# Reading substitutions in a minibinder against a PemK/MazF toxin

The target is a bacterial toxin of the PemK/MazF family, from a type II toxin-antitoxin system.

Target sequence: MFGEIFLCEFPFTSGRTSKIRPALTLFDLRRDAIICRVTSVLHNGPLDVRLDDWASAGLLKASVARVDRIITAEKKIFLRRLGVLSASDKEAIRNTWNTNMKL

Starting binder sequence: SAEEERQDELVALGHEVVFILRQRGAEKVAAEFKRRLPETEDIKELRNLLYDLAAKNPDQRGALIAFLKKFGIAHDQ

The two are predicted to dock like this:
């Protein structure tokens, strides 16, 4: 569902090692989801959303959702649910998406 | 960037520690770890935190040492 945070296992095409990273679910597509990157590096670009309530969402450090760093992924890469964004953080994601991601 | 990769790895390892401690019912130790993790800036500091928790929490020492070995972050690394 929109706003859920998952710990995900992302494969690499080179080096043969996967990386485990948190991700924010943007759209639930049944077997797939559109997710975006969540990082503790506090980027300040126009599509970077600071997560004010990161602790209540299950994150371990102050974090940013990078709304433009999206992929469509099979839900099989979802290792664990960490939590869900607060209502205010969900609203911030919606506003950033709706303002910036139109053609 | 290399810095972003290091920070994201630190956080990912942190989530694994929290998961292990919660699976063991060690909620107070998990809470202490979560409180201190943001103060760590690299794998060396994470290692030091885990050794400190292991020393102060004997019932979790084995699991914390096993974690350090499994992820290659014990002192001999």

All structures and binding outcomes described here are computer predictions, not laboratory measurements.

## 1. Binder positions 19 and 37

The first variant changed F to N at position 19 and L to F at position 37, and was predicted to impair binding severely. In the starting design, F19 on helix 1 lay against the target's R80, and L37 on helix 2 against the target's L60. The variant could not be placed reliably on the target, and neither substitution could be blamed separately. The starting design remained the running best.

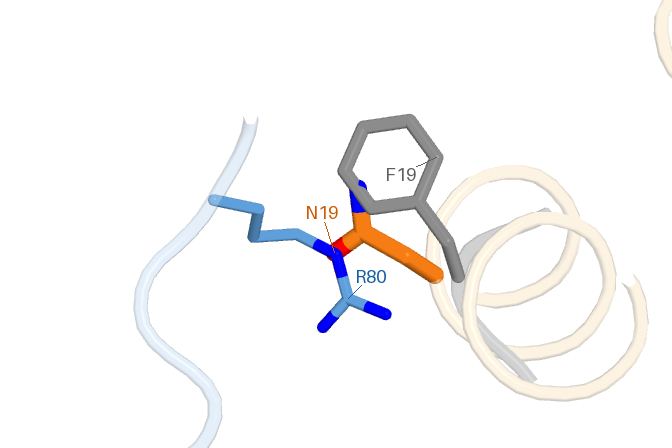
F to N at position 19 near the target's R80, with the old side chain gray, the new one orange and target residues blue. In every panel, a dashed line is a polar contact in that particular model; some don't hold up in repeat predictions, and the text doesn't count them.

## 2. Binder position 3

With E to Y at position 3, the design came out far behind in the prediction. E3, near the start of helix 1, had made no consistent contact with the target, yet the variant had no dependable binding arrangement. The contacts did not explain this loss.

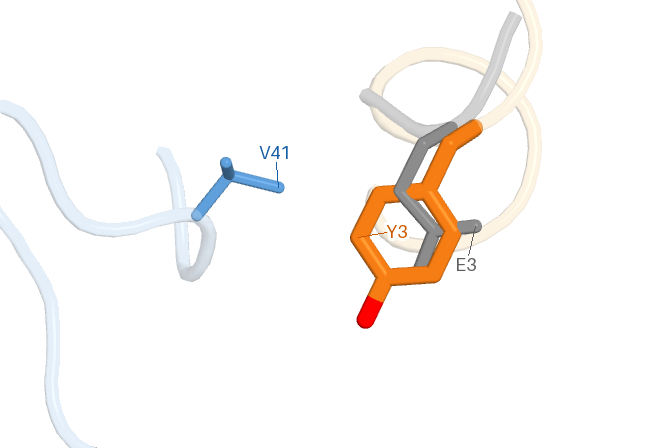
E to Y at position 3, shown with the target's V41.

## 3. Binder position 5

Changing E to R at position 5 left predicted binding about the same. E5, on helix 1, had formed salt bridges with the target's K19 and R21, whereas the positively charged R5 found no lasting partner. Binder V11 gained contact with the target's P22, while a few contacts elsewhere lapsed. The E5 salt bridges therefore seemed dispensable, perhaps because exposed charge pairs often gain little over contact with water. The substitution was not kept.

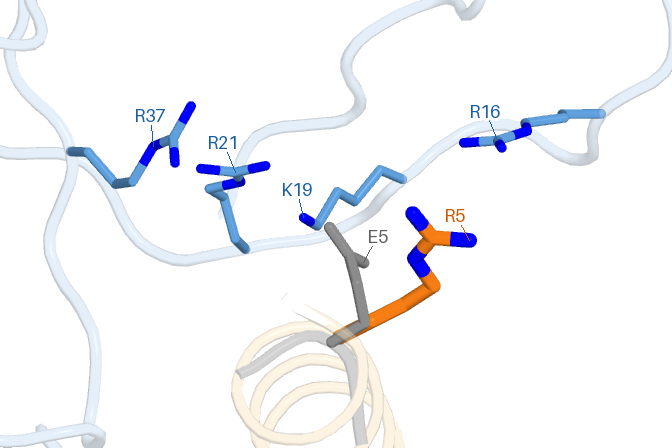
E to R at position 5, shown with the target's R16, K19, R21 and R37.

## 4. Binder positions 9 and 19

E to K at position 9, together with F to K at position 19, was predicted to impair binding greatly. E9 had only grazed the target's R21, and F19 had rested on the target's R80. Both substitutions put positive charge near an arginine, so repulsion was a plausible cause, although the variant's placement was too uncertain to show it.

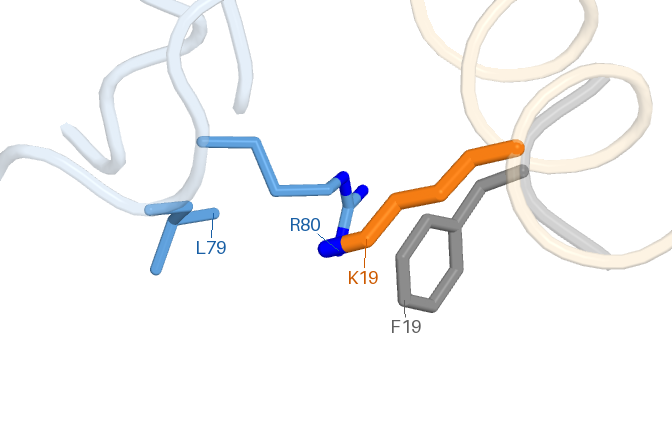
F to K at position 19, with the variant overlaid on the earlier design's pose beside the target's L79 and R80.

## 5. Binder position 12

A to F at position 12 put the variant far behind the running best in the prediction. The small A12 side chain on helix 1 had sat against the target's I20, and with phenylalanine there no convincing complex emerged. A large ring may have been hard to accommodate in this particular design.

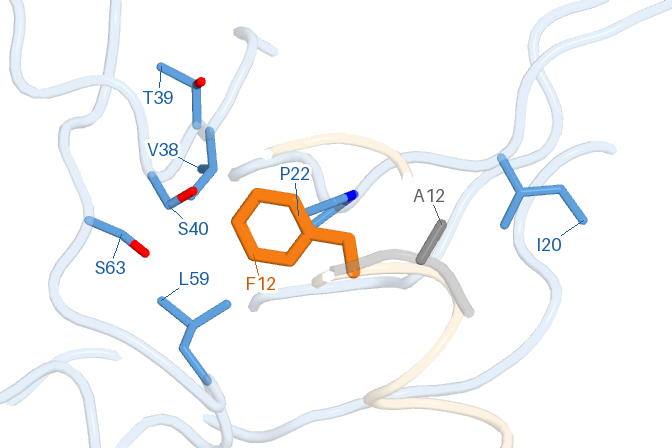
A to F at position 12, with target residues including I20 and P22.

## 6. Binder positions 10 and 11

A large impairment of binding was predicted for L to Y at position 10 combined with V to Q at position 11. On helix 1, V11 had leaned on the target's K61, which L10 only brushed. A lysine's long hydrocarbon stem can suit such nonpolar neighbors. Added bulk or polarity may have spoiled that fit, but the variant had no reliable pose to inspect.

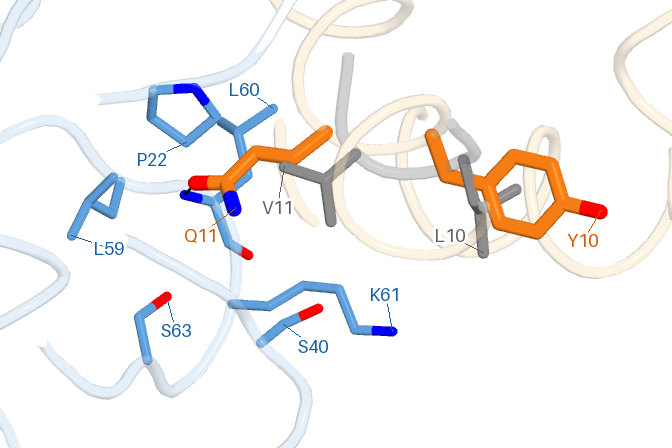
L to Y at position 10 and V to Q at position 11, with target residues including P22, L60 and K61.

## 7. Binder positions 15 and 19

This variant carried H to N at position 15 and F to N at position 19, and it came out far behind in the prediction. H15, on helix 1, had fitted against a hydrophobic patch formed by the target's L7, L60 and L82. The smaller N15 kept L60 and L82 but lost L7, and binder V18 and K34 also lost contact with L60.

N19 stayed against the target's R80 and added a hydrogen bond to it. Poorer coverage of the leucine patch was thus the likelier explanation, though the substitutions were not separated.

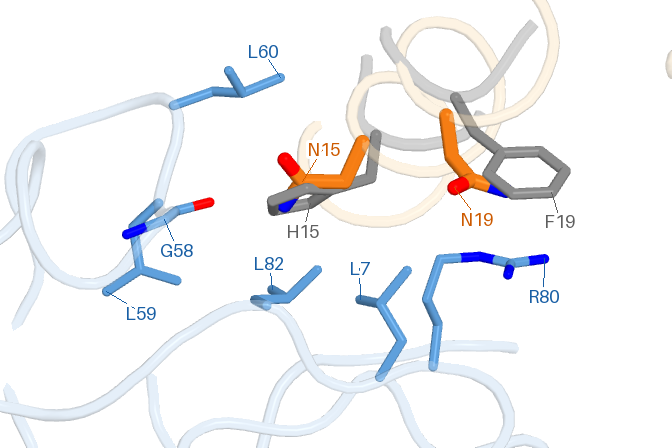
H to N at position 15 and F to N at position 19, with target residues including L7, L60, R80 and L82.

## 8. Binder positions 15 and 34

Pairing H to S at position 15 with K to W at position 34 was predicted to impair binding heavily. S15 reached only L60 of the target's leucine patch. W34, on helix 2, touched L60 as K34 had, but binder L37 lost that leucine, and binder Q7 and P38 lost the target's K61. Shrinking H15 again coincided with a large loss, although the bulky tryptophan may also have displaced helix 2.

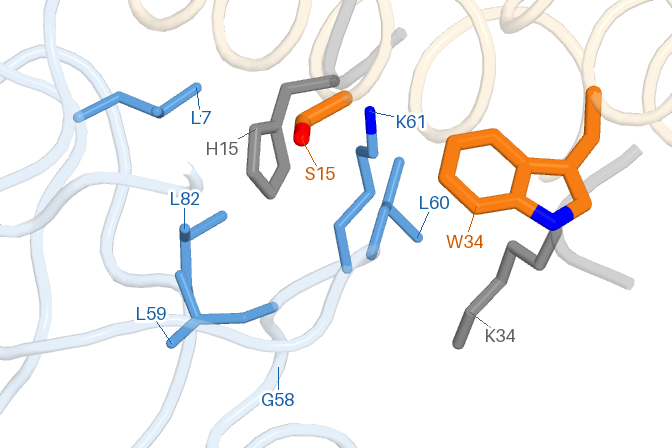
H to S at position 15 and K to W at position 34, with target residues including L7, L60, K61 and L82.

## 9. Binder positions 8 and 9

The prediction placed D to Q at position 8, made alongside E to Y at position 9, far behind. D8, on helix 1, had formed salt bridges with the target's R21 and R37 and a hydrogen bond with its T39, while E9 was peripheral. No trustworthy complex was obtained. Glutamine cannot form salt bridges, which made the loss of D8 a reasonable suspect, though the pair removed negative charge at both positions.

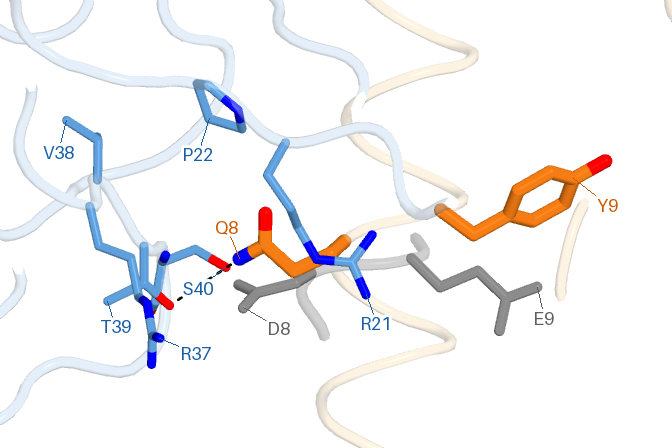
D to Q at position 8 and E to Y at position 9, with target residues including R21, R37 and T39.

## 10. Binder positions 19 and 38

F to N at position 19 with P to A at position 38 was predicted to improve binding. N19 lay against the target's R80, as F19 had. On helix 2, P38 had simply rested against the target's K61, but A38 made a backbone hydrogen bond to it, as did binder L37. Binder Q7 moved its hydrogen bond from the target's K61 to S40, while E5 lost its salt bridge to the target's R21 and D8 its hydrogen bond to T39.

Proline restricts the backbone and lacks an amide hydrogen, so replacing it may have let this segment meet K61 more favorably. Neither substitution was tested alone, so the credit belonged to the pair. Both were carried forward in the new running best.

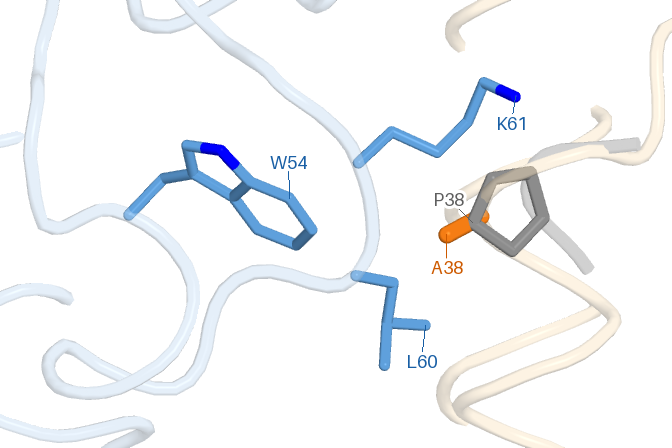
P to A at position 38, shown with the target's W54, L60 and K61.

## 11. Binder positions 8 and 38

D to P at position 8 and A to K at position 38 together came out far behind the new running best in the prediction. D8 had been paired with the target's R21, and the A38 backbone with its K61. The variant's position on the target was unresolved. Proline would remove the charge and could distort helix 1, while lysine would bring a like charge near K61; either might have been enough.

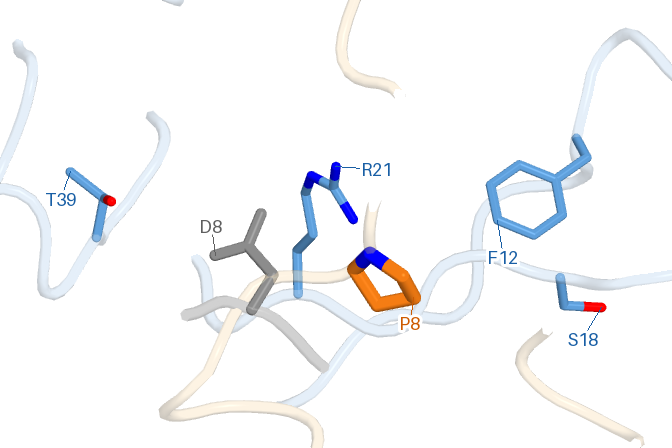
D to P at position 8, shown with the target's F12, S18, R21 and T39.

## 12. Binder positions 8 and 18

Binding was predicted to be greatly impaired by D to N at position 8 plus V to P at position 18. Asparagine resembles aspartate in shape but lacks the charge for its salt bridge to the target's R21. V18 had made only glancing contact with the target's L60, yet a proline there could disrupt helix 1. With no credible pose, charge loss and helix damage could not be told apart.

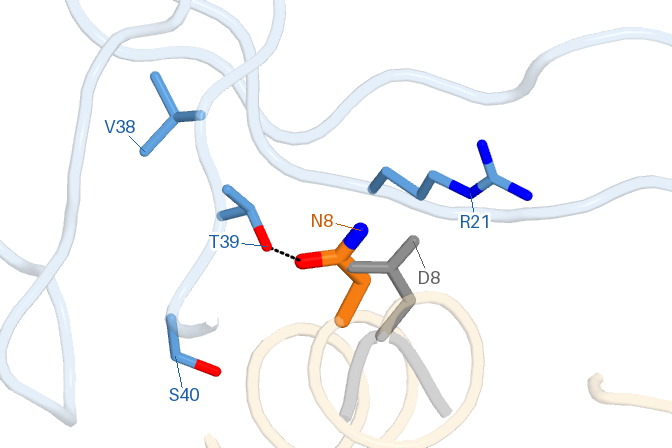
D to N at position 8, shown with the target's R21, V38, T39 and S40.

## 13. Binder position 39

With E to K at position 39 alone, the variant came out ahead in the prediction. E39, on helix 2, had no regular target partner, and K39 only skimmed the target's K61. Elsewhere, binder D8 switched its salt bridge from the target's R21 to R37, and binder L37 lost its backbone hydrogen bond to K61. These contacts did not readily explain the gain, which may have been indirect. K39 was kept in the running best.

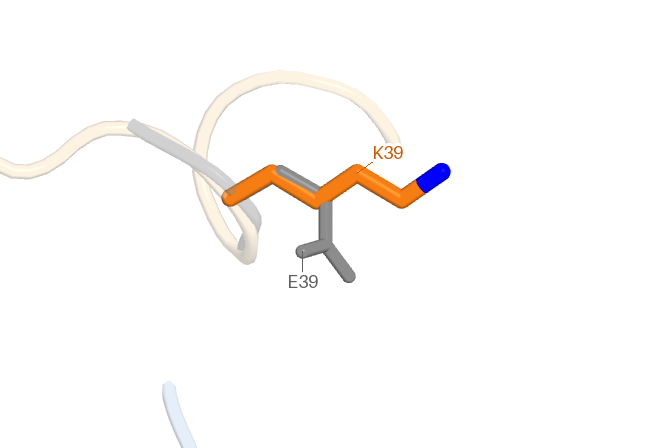
E to K at position 39, with no target residue close enough to be drawn.

## 14. Binder positions 3 and 37

E to Y at position 3 returned with L to F at position 37, and the pair was predicted to impair binding sharply. In the running best, E3 lay against the target's V41 and L37 against its L60. The variant could not be positioned with confidence. Aromatic rings may have crowded these contacts, and since Y3 had already fared badly alone in the starting design, F37 was not necessarily responsible.

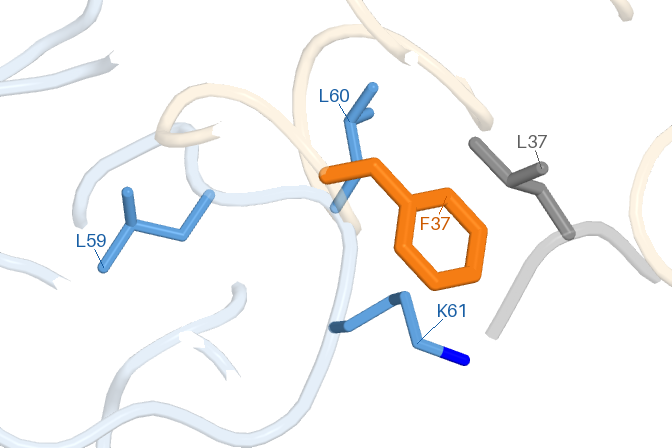
L to F at position 37, with the variant overlaid on the earlier design's pose beside the target's L59, L60 and K61.

## 15. Binder position 12

Repeating A to F at position 12 on the running best made essentially no difference to predicted binding. F12 lay against the target's I20, just as A12 had. The ring could evidently be accommodated here, so its cost in variant 5 appeared to depend on the rest of the binder. Alanine was retained.

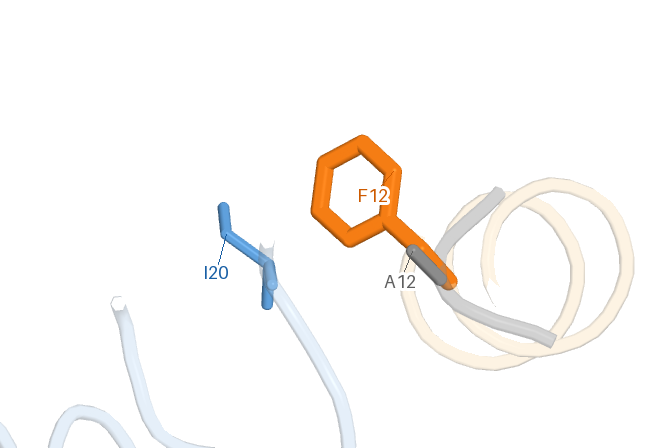
A to F at position 12, shown with the target's I20.

## 16. Binder positions 12 and 37

When A to F at position 12 was joined by L to F at position 37, the design fell far behind in the prediction. The original residues had met the target's I20 and L60, respectively, and no reliable complex remained. Because F12 alone had been neutral in this background, the loss pointed to F37, by itself or in combination with F12. A rigid ring probably fitted beside L60 less well than leucine.

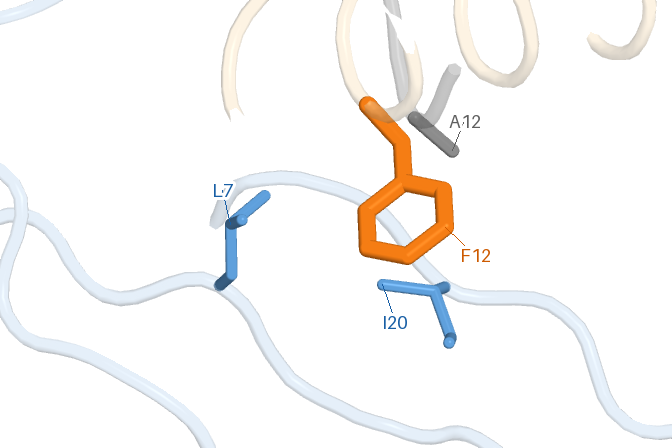
A to F at position 12, shown with the target's L7 and I20.

## 17. Binder position 27

E to M at position 27 came out about level with the running best in the prediction. Neither side chain at this helix 2 position made sustained contact with the target, so the added hydrophobic surface apparently had nothing to engage. It was not carried forward.

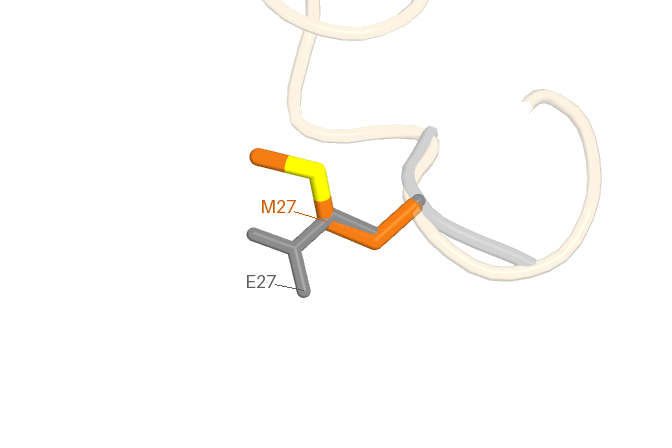
E to M at position 27, with no target residue near enough to be drawn.

## 18. Binder positions 27 and 50

Predicted binding was also roughly unchanged by E to M at position 27 combined with L to I at position 50. Neither position engaged the target consistently, before or after, and the conservative exchange on helix 3 seemed to be tolerated. Neither substitution was kept.

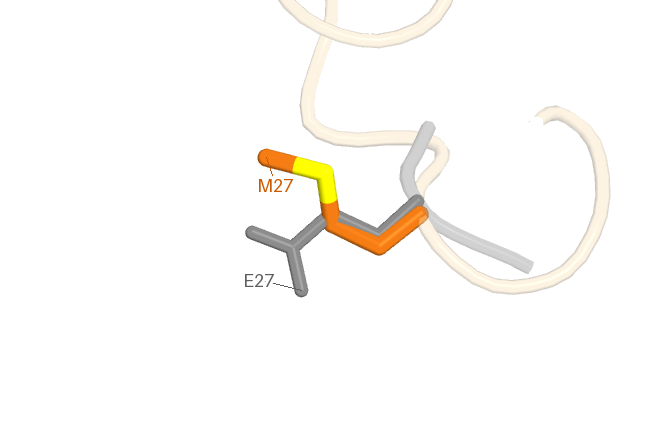
E to M at position 27, again with no target residue within drawing range.

## The final design and what the target wants

The best design overall was variant 13, carrying F to N at position 19, P to A at position 38 and E to K at position 39. It came out far ahead of the starting design in the prediction, with a confidently modelled interface.

Final binder sequence: SAEEERQDELVALGHEVVNILRQRGAEKVAAEFKRRLAKTEDIKELRNLLYDLAAKNPDQRGALIAFLKKFGIAHDQ

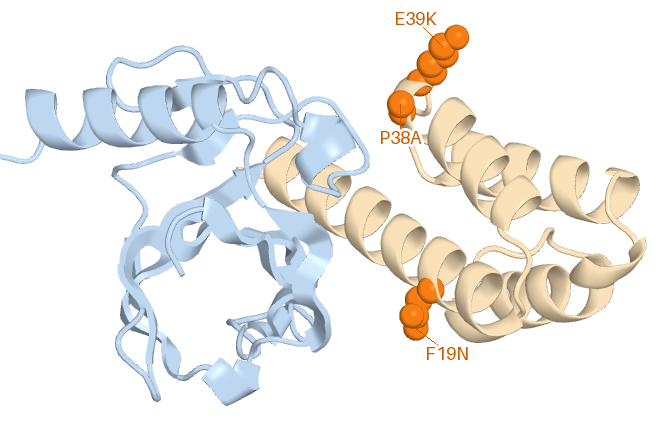
The whole final complex, with the target pale blue, the binder pale orange and side chains that differ from the start as orange spheres.

The predictions favored keeping the target's leucine patch covered. Binder H15 spanned L7, L60 and L82, with binder K34 and L37 also against L60. A ring-sized side chain at 15 and an aliphatic one at 37 looked preferable, although substitutions there were only tested in pairs.

They also favored acidic side chains facing the target's arginines. In the final design, binder D8 paired with R37, and binder E4, which was never varied, with R37 and R66. Every variant lacking D8 fell far behind, always with a second substitution present, whereas the charge of binder E5 was expendable.

Near the target's K61, the favored arrangement had backbone hydrogen bonds from binder A38 and T40, with K39 between them. Binder N19, favored together with A38, lay against the target's R80. Small nonpolar binder residues V11 and A12 sufficed against the target's P22 and I20.

The predictions argued against prolines in helix 1, shrinking position 15, aromatic rings at 3 or 37, and lysines at 9 and 19 together. Extra bulk at 12 was neutral at best, and the substitutions at 27 and 50 offered no predicted gain.